# Reshaping a minibinder for a Knr4/Smi1-like protein

The target is a Knr4/Smi1-like domain-containing protein from Roseibium: MSLKKVQQALDLIEANDDADFVGPVSEETIIESEERLELVFPPSYKLFLSTLGCGDIDGLEFYGIVSSDLSVVGVPNAIWVTLDERKRGLPHRYVIIGAGGDGTFFAINTATCDENGECPVDVVSPGGDASRCHGTFGEYFYEELENVFE

The starting binder has 73 residues: EIVKVYKGIFEFKKSRVYSIRLEYKDGSIDRYTMRVRKKTGKVYYKLYTYYDGKVYSPSNKPFDLEKLLEEVR

This is the structural model for those sequences.
């Protein structure tokens, strides 16, 4: 389900000239990212990283891995922003994948993954409140893109 | 009263992205992102302001990157 949604999202992106993504990230860099965060990424987020890396479409940013240097400061580097937000109380089960429109973050909750390793996406506020917004990363990715096109 | 500055410049295939974070003496933080499309010159702006454990609404309004960088030297 989540992987299929990512593949559908990839098809939408390929058809749109306003997409700008860094491109494929190596398996070695993805593994290093997981080690740095002490998390296991869901397969669908790994597919996103290994095909697109990180970027935007029409200004809608999808955080990810920008280069093999994971310490590079700034958004859209998901590794940097996640570690930076941990300093301000972000629970360590989350990896930040985007910014909400109201100052919150979209984050994959790696503590509640299903039997296939797919994990939900929560909206997390600085005060520690979190709510479930998508059942998987693939649903998040596809639905956010669908909103841009509609 | 800026006490710390983080700067990042990222080269994407179609864009150059500037990421700037300002930390202030009172604990507030501004995070600026500016994405510039190389071909068209179109610019996407984002500002997040963080204070007292809360992120205030982001702004998509244009800002002057050169002026901002002068203020933070």
């Amino acid at each position: 389900m989540s992987l299929k949604k990512v593949q559908q999202a990839l098809d939408l992106i390929e058809a749109n000239d306003d997409a700008d993504f860094v491109g494929p990230v190596s398996e070695e860099t993805i593994i290093e990212s997981e080690e740095r965060l002490e998390l296991v990424f869901p397969p669908s987020y790994k597919l996103f990283l290994s095909t697109l890396g990180c970027g935007d479409i029409d200004g809608l940013e999808f955080y990810g891995i920008v280069s093999s240097d994971l310490s590079v400061v700034g958004v859209p580097n998901a590794i940097w922003v996640t570690l930076d937000e941990r300093k301000r109380g972000l629970p360590h089960r989350y990896v930040i994948i985007g910014a909400g429109g109201d100052g919150t973050f979209f984050a994959i909750n790696t503590a509640t993954c299903d039997e296939n390793g797919e994990c939900p996406v929560d909206v997390v506020s600085p005060g520690g409140d979190a709510s479930r917004c998508h059942g998987t990363f693939g649903e998040y990715f596809y639905e956010e893109l669908e909103n841009v096109f509609e | 009263e800026i006490v710390k500055v983080y700067k990042g410049i990222f080269e994407f295939k179609k864009s150059r992205v500037y990421s700037i974070r300002l930390e202030y003496k009172d604990g507030s933080i501004d995070r600026y992102t500016m994405r510039v499309r190389k071909k068209t010159g179109k610019v996407y702006y984002k500002l997040y302001t963080y204070y007292d454990g809360k992120v205030y609404s982001p702004s998509n309004k244009p800002f002057d990157l050169e002026k901002l960088l002068e203020e933070v030297r």

The site on the target combines an acidic stretch (D18, D20, D56, D58, E61), a largely nonpolar loop (V72 to P76), a helix carrying W80, D84, E85 and R88, and a glycine-rich turn around D102. The binder meets it with five strands and their loops.

All structures and binding changes here are computed predictions, not laboratory measurements. Each variant is compared with the baseline, the best design so far.

## F12S, K14N and Y48L

Problem: The binder changes F to S at position 12, K to N at 14 and Y to L at 48. F12 rests against the target's F21, V22, C54, G55 and P76, K14 hydrogen-bonds to its D17, A19 and D20, and Y48 touches its A99. What happens with smaller side chains?

Solution: Predicted binding is weaker, with no reliable placement of the binder. Losing the well-nested F12 ring is a plausible cause, but the replacements cannot be separated.

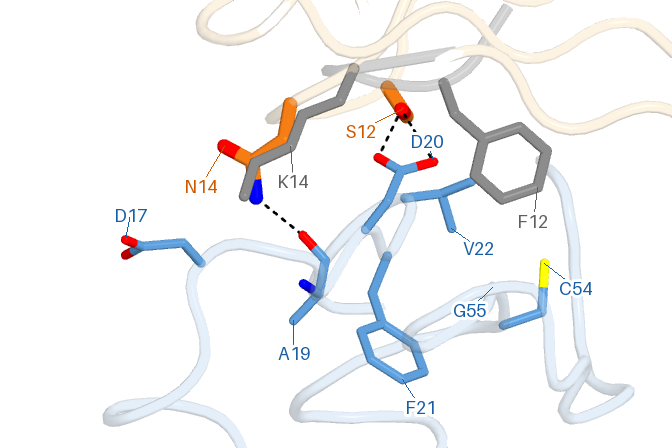
F12S and K14N near the target's D17, D20, F21, V22 and C54, with old side chains gray, new ones orange and target residues blue. Only one of the repeated predictions is pictured each time, with dashes for its possible hydrogen bonds; some don't hold up in repeat predictions, and the text doesn't count them.

## S19F, R37Q and G53V

Problem: This variant changes S to F at position 19, R to Q at 37 and G to V at 53. S19 hydrogen-bonds to the target's V75 backbone, R37 forms salt bridges with its D18, D20 and D56, and G53 grazes its P126 and G127. How does the trio fare?

Solution: The model predicts weaker binding and cannot settle on a complex. Lost charge pairing or crowding by the larger residues could be responsible.

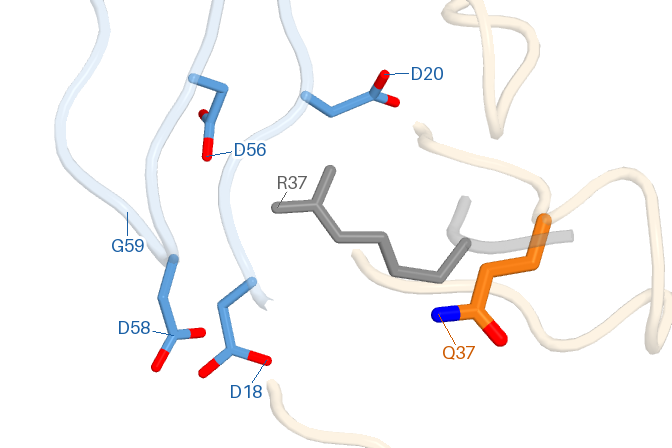
R37Q beside the target's D18, D20 and D56.

## F12Y and Y48F

Problem: The binder changes F to Y at position 12, in the pocket by the target's V22 and C54, and Y to F at 48, beside its A99. Do two hydroxyl groups matter?

Solution: Predicted binding weakens, and the docking is again uncertain. The largely nonpolar pocket may lack room for a hydroxyl, although both variants that alter position 12 also alter 48.

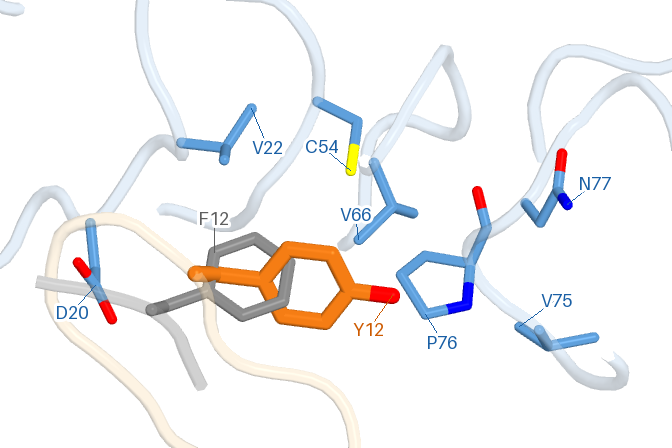
F12Y laid onto the baseline's pose, near the target's V22, C54, V66 and P76.

## G8N

Problem: In the first strand, the binder changes G to N at position 8, which only brushes the target's V73. What does a side chain add?

Solution: Predicted binding is about the same. N8 hydrogen-bonds to the target's V73 backbone, perhaps offset by the binder's F10 losing the target's G74.

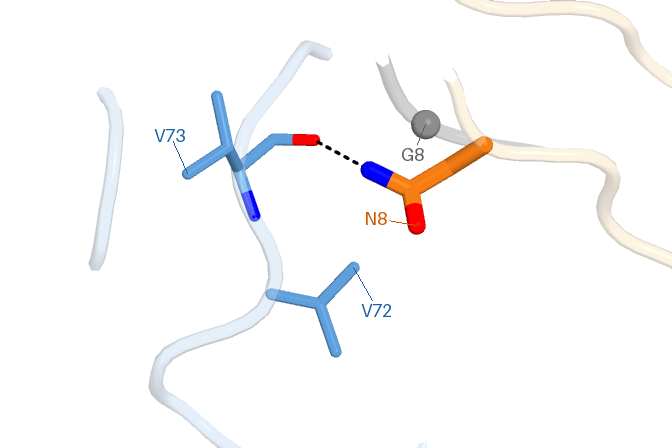
G8N beside the target's V72 and V73.

## V17Y

Problem: The binder changes V to Y at position 17, a second-strand site without lasting target contact. Does a longer reach count?

Solution: The prediction hardly moves. Y17 hydrogen-bonds to the target's E61 and lies against V75 and P76, but these contacts bring no clear gain here.

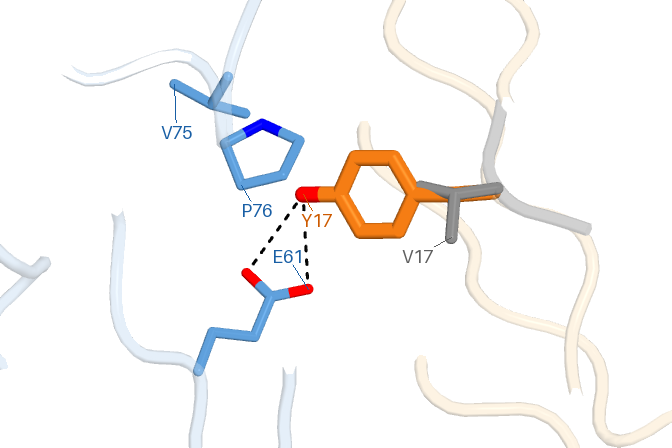
V17Y with the target's E61, V75 and P76.

## K54I

Problem: A binder loop changes K to I at position 54, which skims the target's P126. Does the charge matter?

Solution: Predicted binding holds level. I54 has no consistent target contact, suggesting a peripheral position.

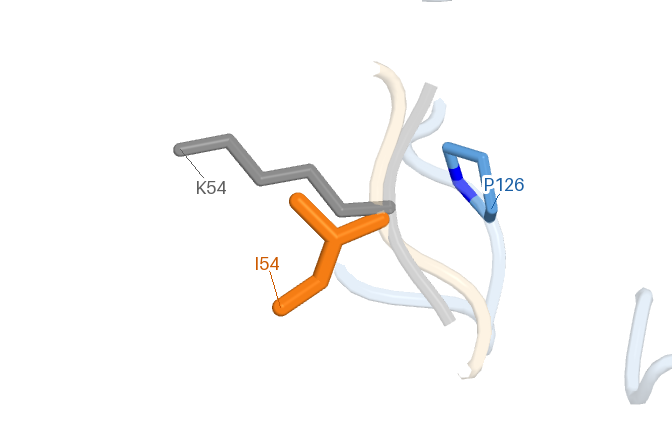
K54I near the target's P126.

## R21Q

Problem: The binder changes R to Q at position 21. R21 leans on the target's W80 and forms a salt bridge with D84, but sits near its positive R88. How does a neutral residue compare?

Solution: Predicted binding is stronger, and this variant becomes the baseline. Q21 hydrogen-bonds to the target's D84, which also gains a salt bridge from the binder's R31. The binder's Y6 now hydrogen-bonds to the target's K87. Glutamine probably relieves repulsion while still satisfying the aspartate.

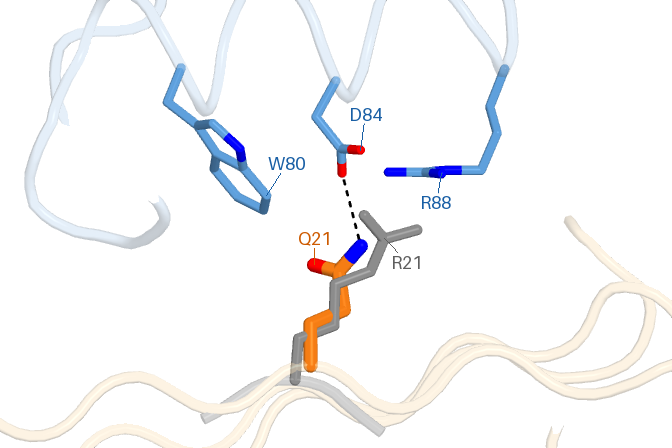
R21Q facing the target's W80, D84 and R88.

## S19N and Y56Q

Problem: This variant changes S to N at position 19, which bonds to the target's V75 backbone, and Y to Q at 56, which has no regular partner. What do two amides do?

Solution: Little changes in predicted binding. N19 keeps the hydrogen bond and touches the target's V73 and G74, while Q56 stays unengaged. A modest polar side chain apparently suffices at 19.

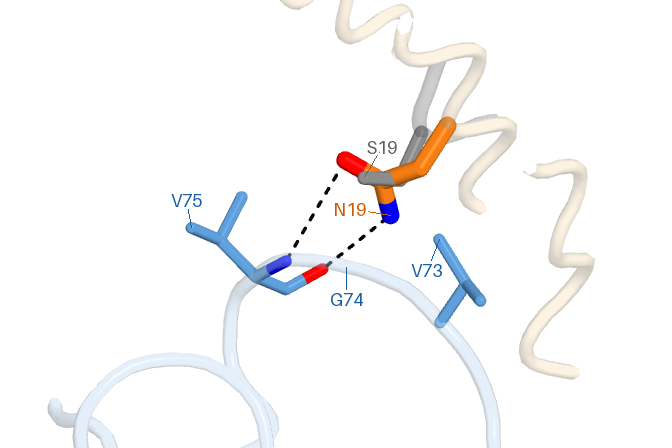
S19N along the target's V73, G74 and V75.

## G8N and V17Y

Problem: Two earlier replacements return together: G to N at position 8 and V to Y at 17. In this baseline, G8 grazes the target's V73, and V17 its V75 and P76. What does the pair do?

Solution: Together they give stronger predicted binding, and both carry forward. N8 bonds to the target's V73 backbone, while Y17 bonds to E61 and rests on P76. Two small benefits may add up, or may depend on the binder's Q21, absent when each was tried alone.

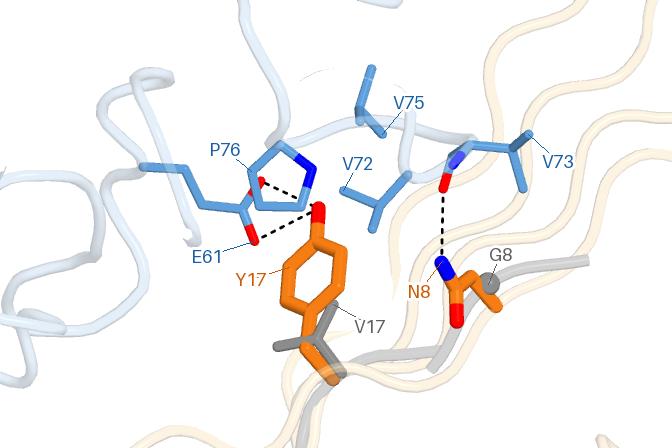
G8N and V17Y around the target's E61, V73, V75 and P76.

## V5T

Problem: The binder changes V to T at position 5, a first-strand residue with no persistent target contact. Does it matter?

Solution: Binding is predicted to be weaker. T5 makes no contact either, and the binder's Y48 loses the target's D102. The contacts offer no clear explanation.

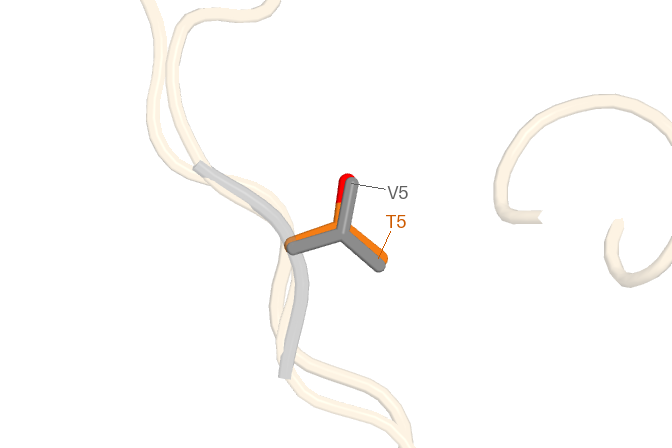
V5T, with no target residue close enough to draw.

## Y6S and K42E

Problem: This variant changes Y to S at position 6 and K to E at 42. Y6 lies against the target's V73 and W80, and K42 forms a salt bridge with its D58. What follows?

Solution: Predicted binding is far weaker. S6 scarcely reaches the target's V73 and W80, and E42 loses the salt bridge. Removing an aromatic ring and adding negative charge near an acidic surface could both contribute.

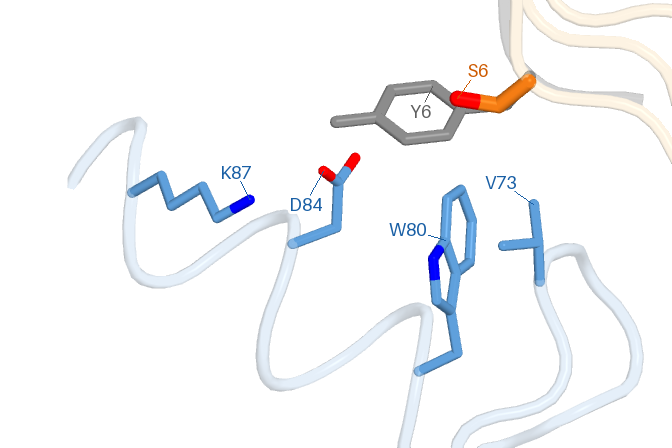
Y6S near the target's V73, W80, D84 and K87.

## R31Y

Problem: The binder changes R to Y at position 31. R31 touches the target's V75 and pairs with D84 and E85, though close to its R88. How does a ring compare?

Solution: The result is weaker predicted binding. Y31 touches the target's V75, V81 and F105 and hydrogen-bonds to E85, but the salt bridges vanish, as does the bond from the binder's Q21 to the target's D84. Positive charge here seems worth more than extra packing.

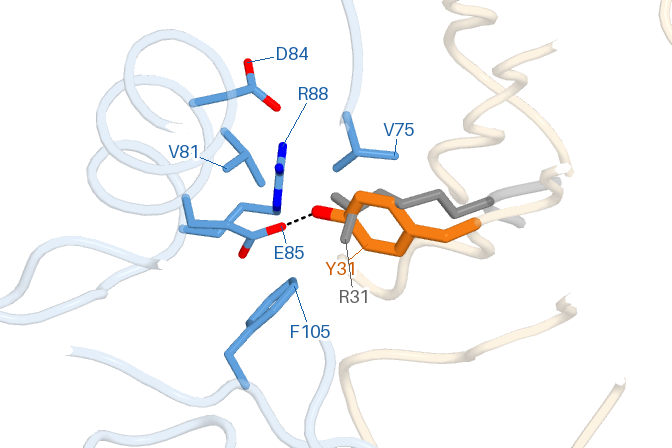
R31Y among the target's V75, V81, D84, E85 and F105.

## Y44I, G53A and P58A

Problem: The binder changes Y to I at position 44, G to A at 53 and P to A at 58. Y44 hydrogen-bonds to the target's D18 and D58, G53 skims its S125 to G127, and P58 touches its D102. What is the net effect?

Solution: Predicted binding strengthens, and all three enter the baseline. I44 merely grazes the target's G59, while A53 and A58 keep similar contacts. The binder's Y48 gains the target's G101, and its Y56 gains the target's D102. This end of the binder may settle differently, but no single replacement can take the credit.

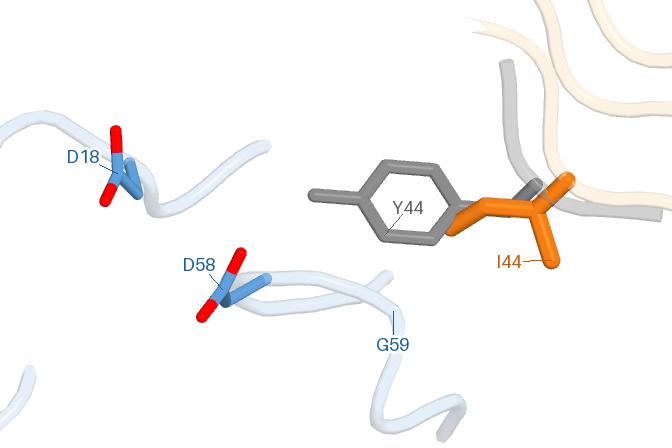
Y44I beside the target's D18, D58 and G59.

## E1M

Problem: The binder changes E to M at position 1, which has no stable contact with the target. Does the terminus count?

Solution: Predicted binding is essentially unchanged. M1 also stays unengaged, which likely explains the tolerance.

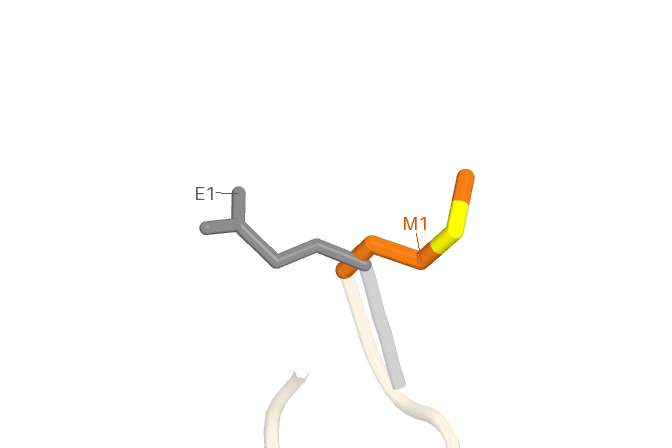
E1M, with no target residue within drawing range.

## A53G and Y56L

Problem: This variant changes A to G at position 53 and Y to L at 56. A53 brushes the target's P126 and G127, while Y56 now spans its D102 to T104, S125 and P126. How much depends on them?

Solution: Predicted binding stays comparable. L56 leaves the interface, but the binder's V55 meets the target's G103 and P126, and the binder's Y48 bonds to the target's G100 backbone. These neighbours may compensate.

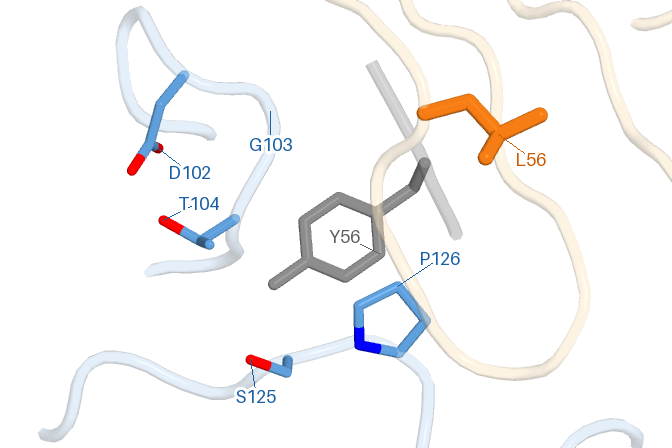
Y56L by the target's D102, G103, T104, S125 and P126.

## V5T on the current baseline

Problem: The binder again changes V to T at position 5, still without a target partner. Does the new background matter?

Solution: Once more, predicted binding is weaker. T5 remains unengaged, while contacts shift around the binder's Y48, Y50 and Y56. Valine may support the binder's own fold, though the contacts cannot establish that.

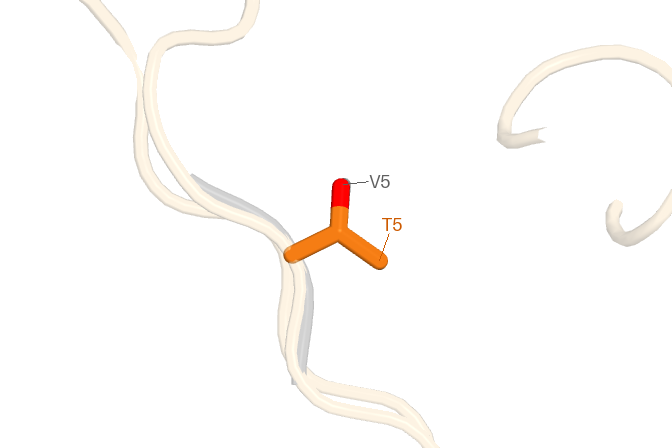
V5T, with no target residue near enough to show.

## Y51K

Problem: In the fourth strand, the binder changes Y to K at position 51, which has no lasting target contact. Does added charge register?

Solution: There is no clear change in predicted binding. K51 finds no partner, so its charge probably contributes little.

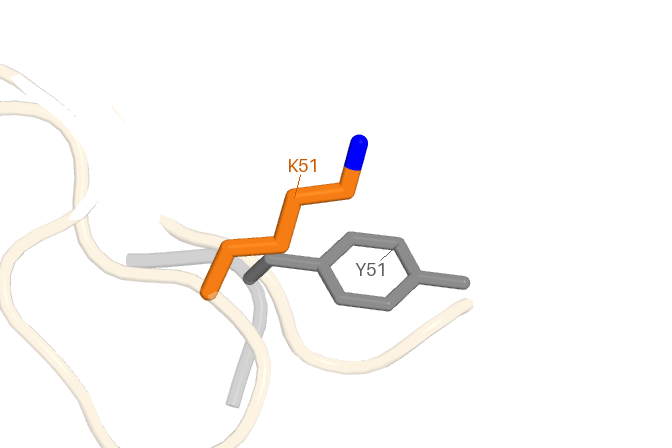
Y51K, without any target residue close enough to draw.

## S15R and R31I

Problem: This variant changes S to R at position 15 and R to I at 31. S15 hydrogen-bonds to the target's D20 through both backbone and side chain, and R31 pairs with its D84 and E85. What does moving the arginine do?

Solution: Predicted binding is far weaker, with no dependable docked arrangement. Losing the charge at 31 fits the tyrosine result, but a bulky R15 could also disrupt the close fit against the target's D20.

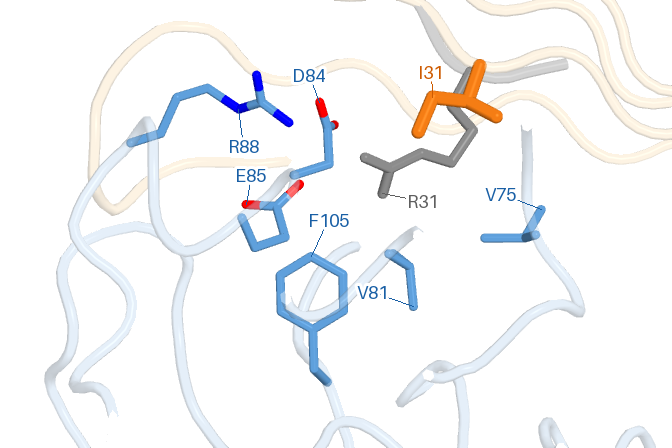
R31I laid onto the baseline's pose, near the target's V75, V81, D84 and E85.

## I9V, A53G and Y56L

Problem: The binder changes I to V at position 9, A to G at 53 and Y to L at 56. I9 has no regular target contact, A53 grazes the target's P126 and G127, and Y56 covers its D102 turn. How does this combination fare?

Solution: Predicted binding is much the same. V9 and L56 are unengaged, and the binder's Y48 and V55 again gain contacts with the target's turn. Position 9 appears to tolerate the trim.

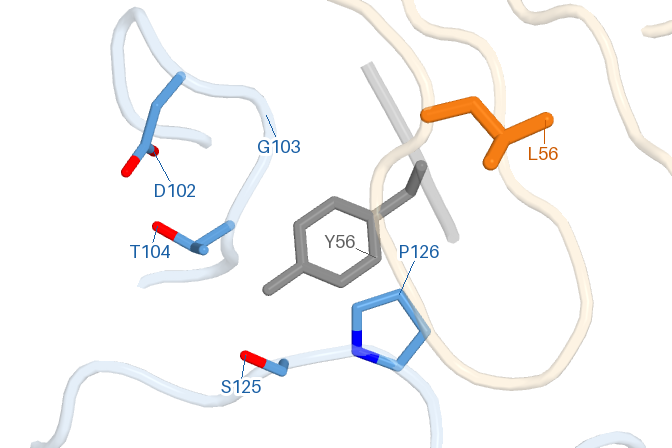
Y56L next to the target's D102, G103, T104, S125 and P126.

## The resulting design

The best design carries G8N, V17Y, R21Q, Y44I, G53A and P58A: EIVKVYKNIFEFKKSRYYSIQLEYKDGSIDRYTMRVRKKTGKVIYKLYTYYDAKVYSASNKPFDLEKLLEEVR

Its modelled interface is confident, and its predicted binding is far stronger than the starting binder's.

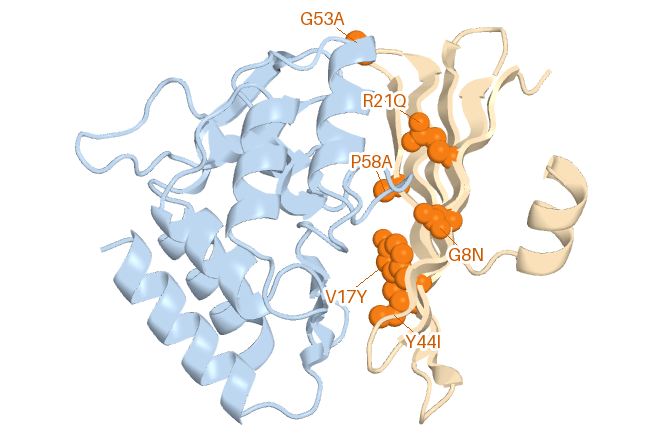
The final complex, with the target pale blue, the binder pale orange and side chains that differ from the start as orange spheres.

## What this target wants

Along the target's V72 to P76 loop and nearby surfaces, the predictions favor aromatic binder residues: Y6, F10, F12 and Y17, with Y17 paired with N8 for hydrogen bonds to the target's E61 and V73. Small polar side chains suit binder positions 15 and 19. Support for positions 6, 12 and 15 comes from combined replacements, and F10 is never varied.

Charge needs careful placement. The favored design sets R35 and R37 against the target's acidic stretch and R31 against its D84 and E85, but uses neutral Q21 near its R88. The binder's Y48, Y50 and Y56 cover the target's D102 turn, though Y56 appears replaceable. I44, A53 and A58 are favored as a group.

The predictions argue against threonine at binder position 5 and against removing R31, and more tentatively against altering F12 or Y48, shrinking Y6, neutralizing R37, making position 42 acidic or adding bulk at 15 and 19.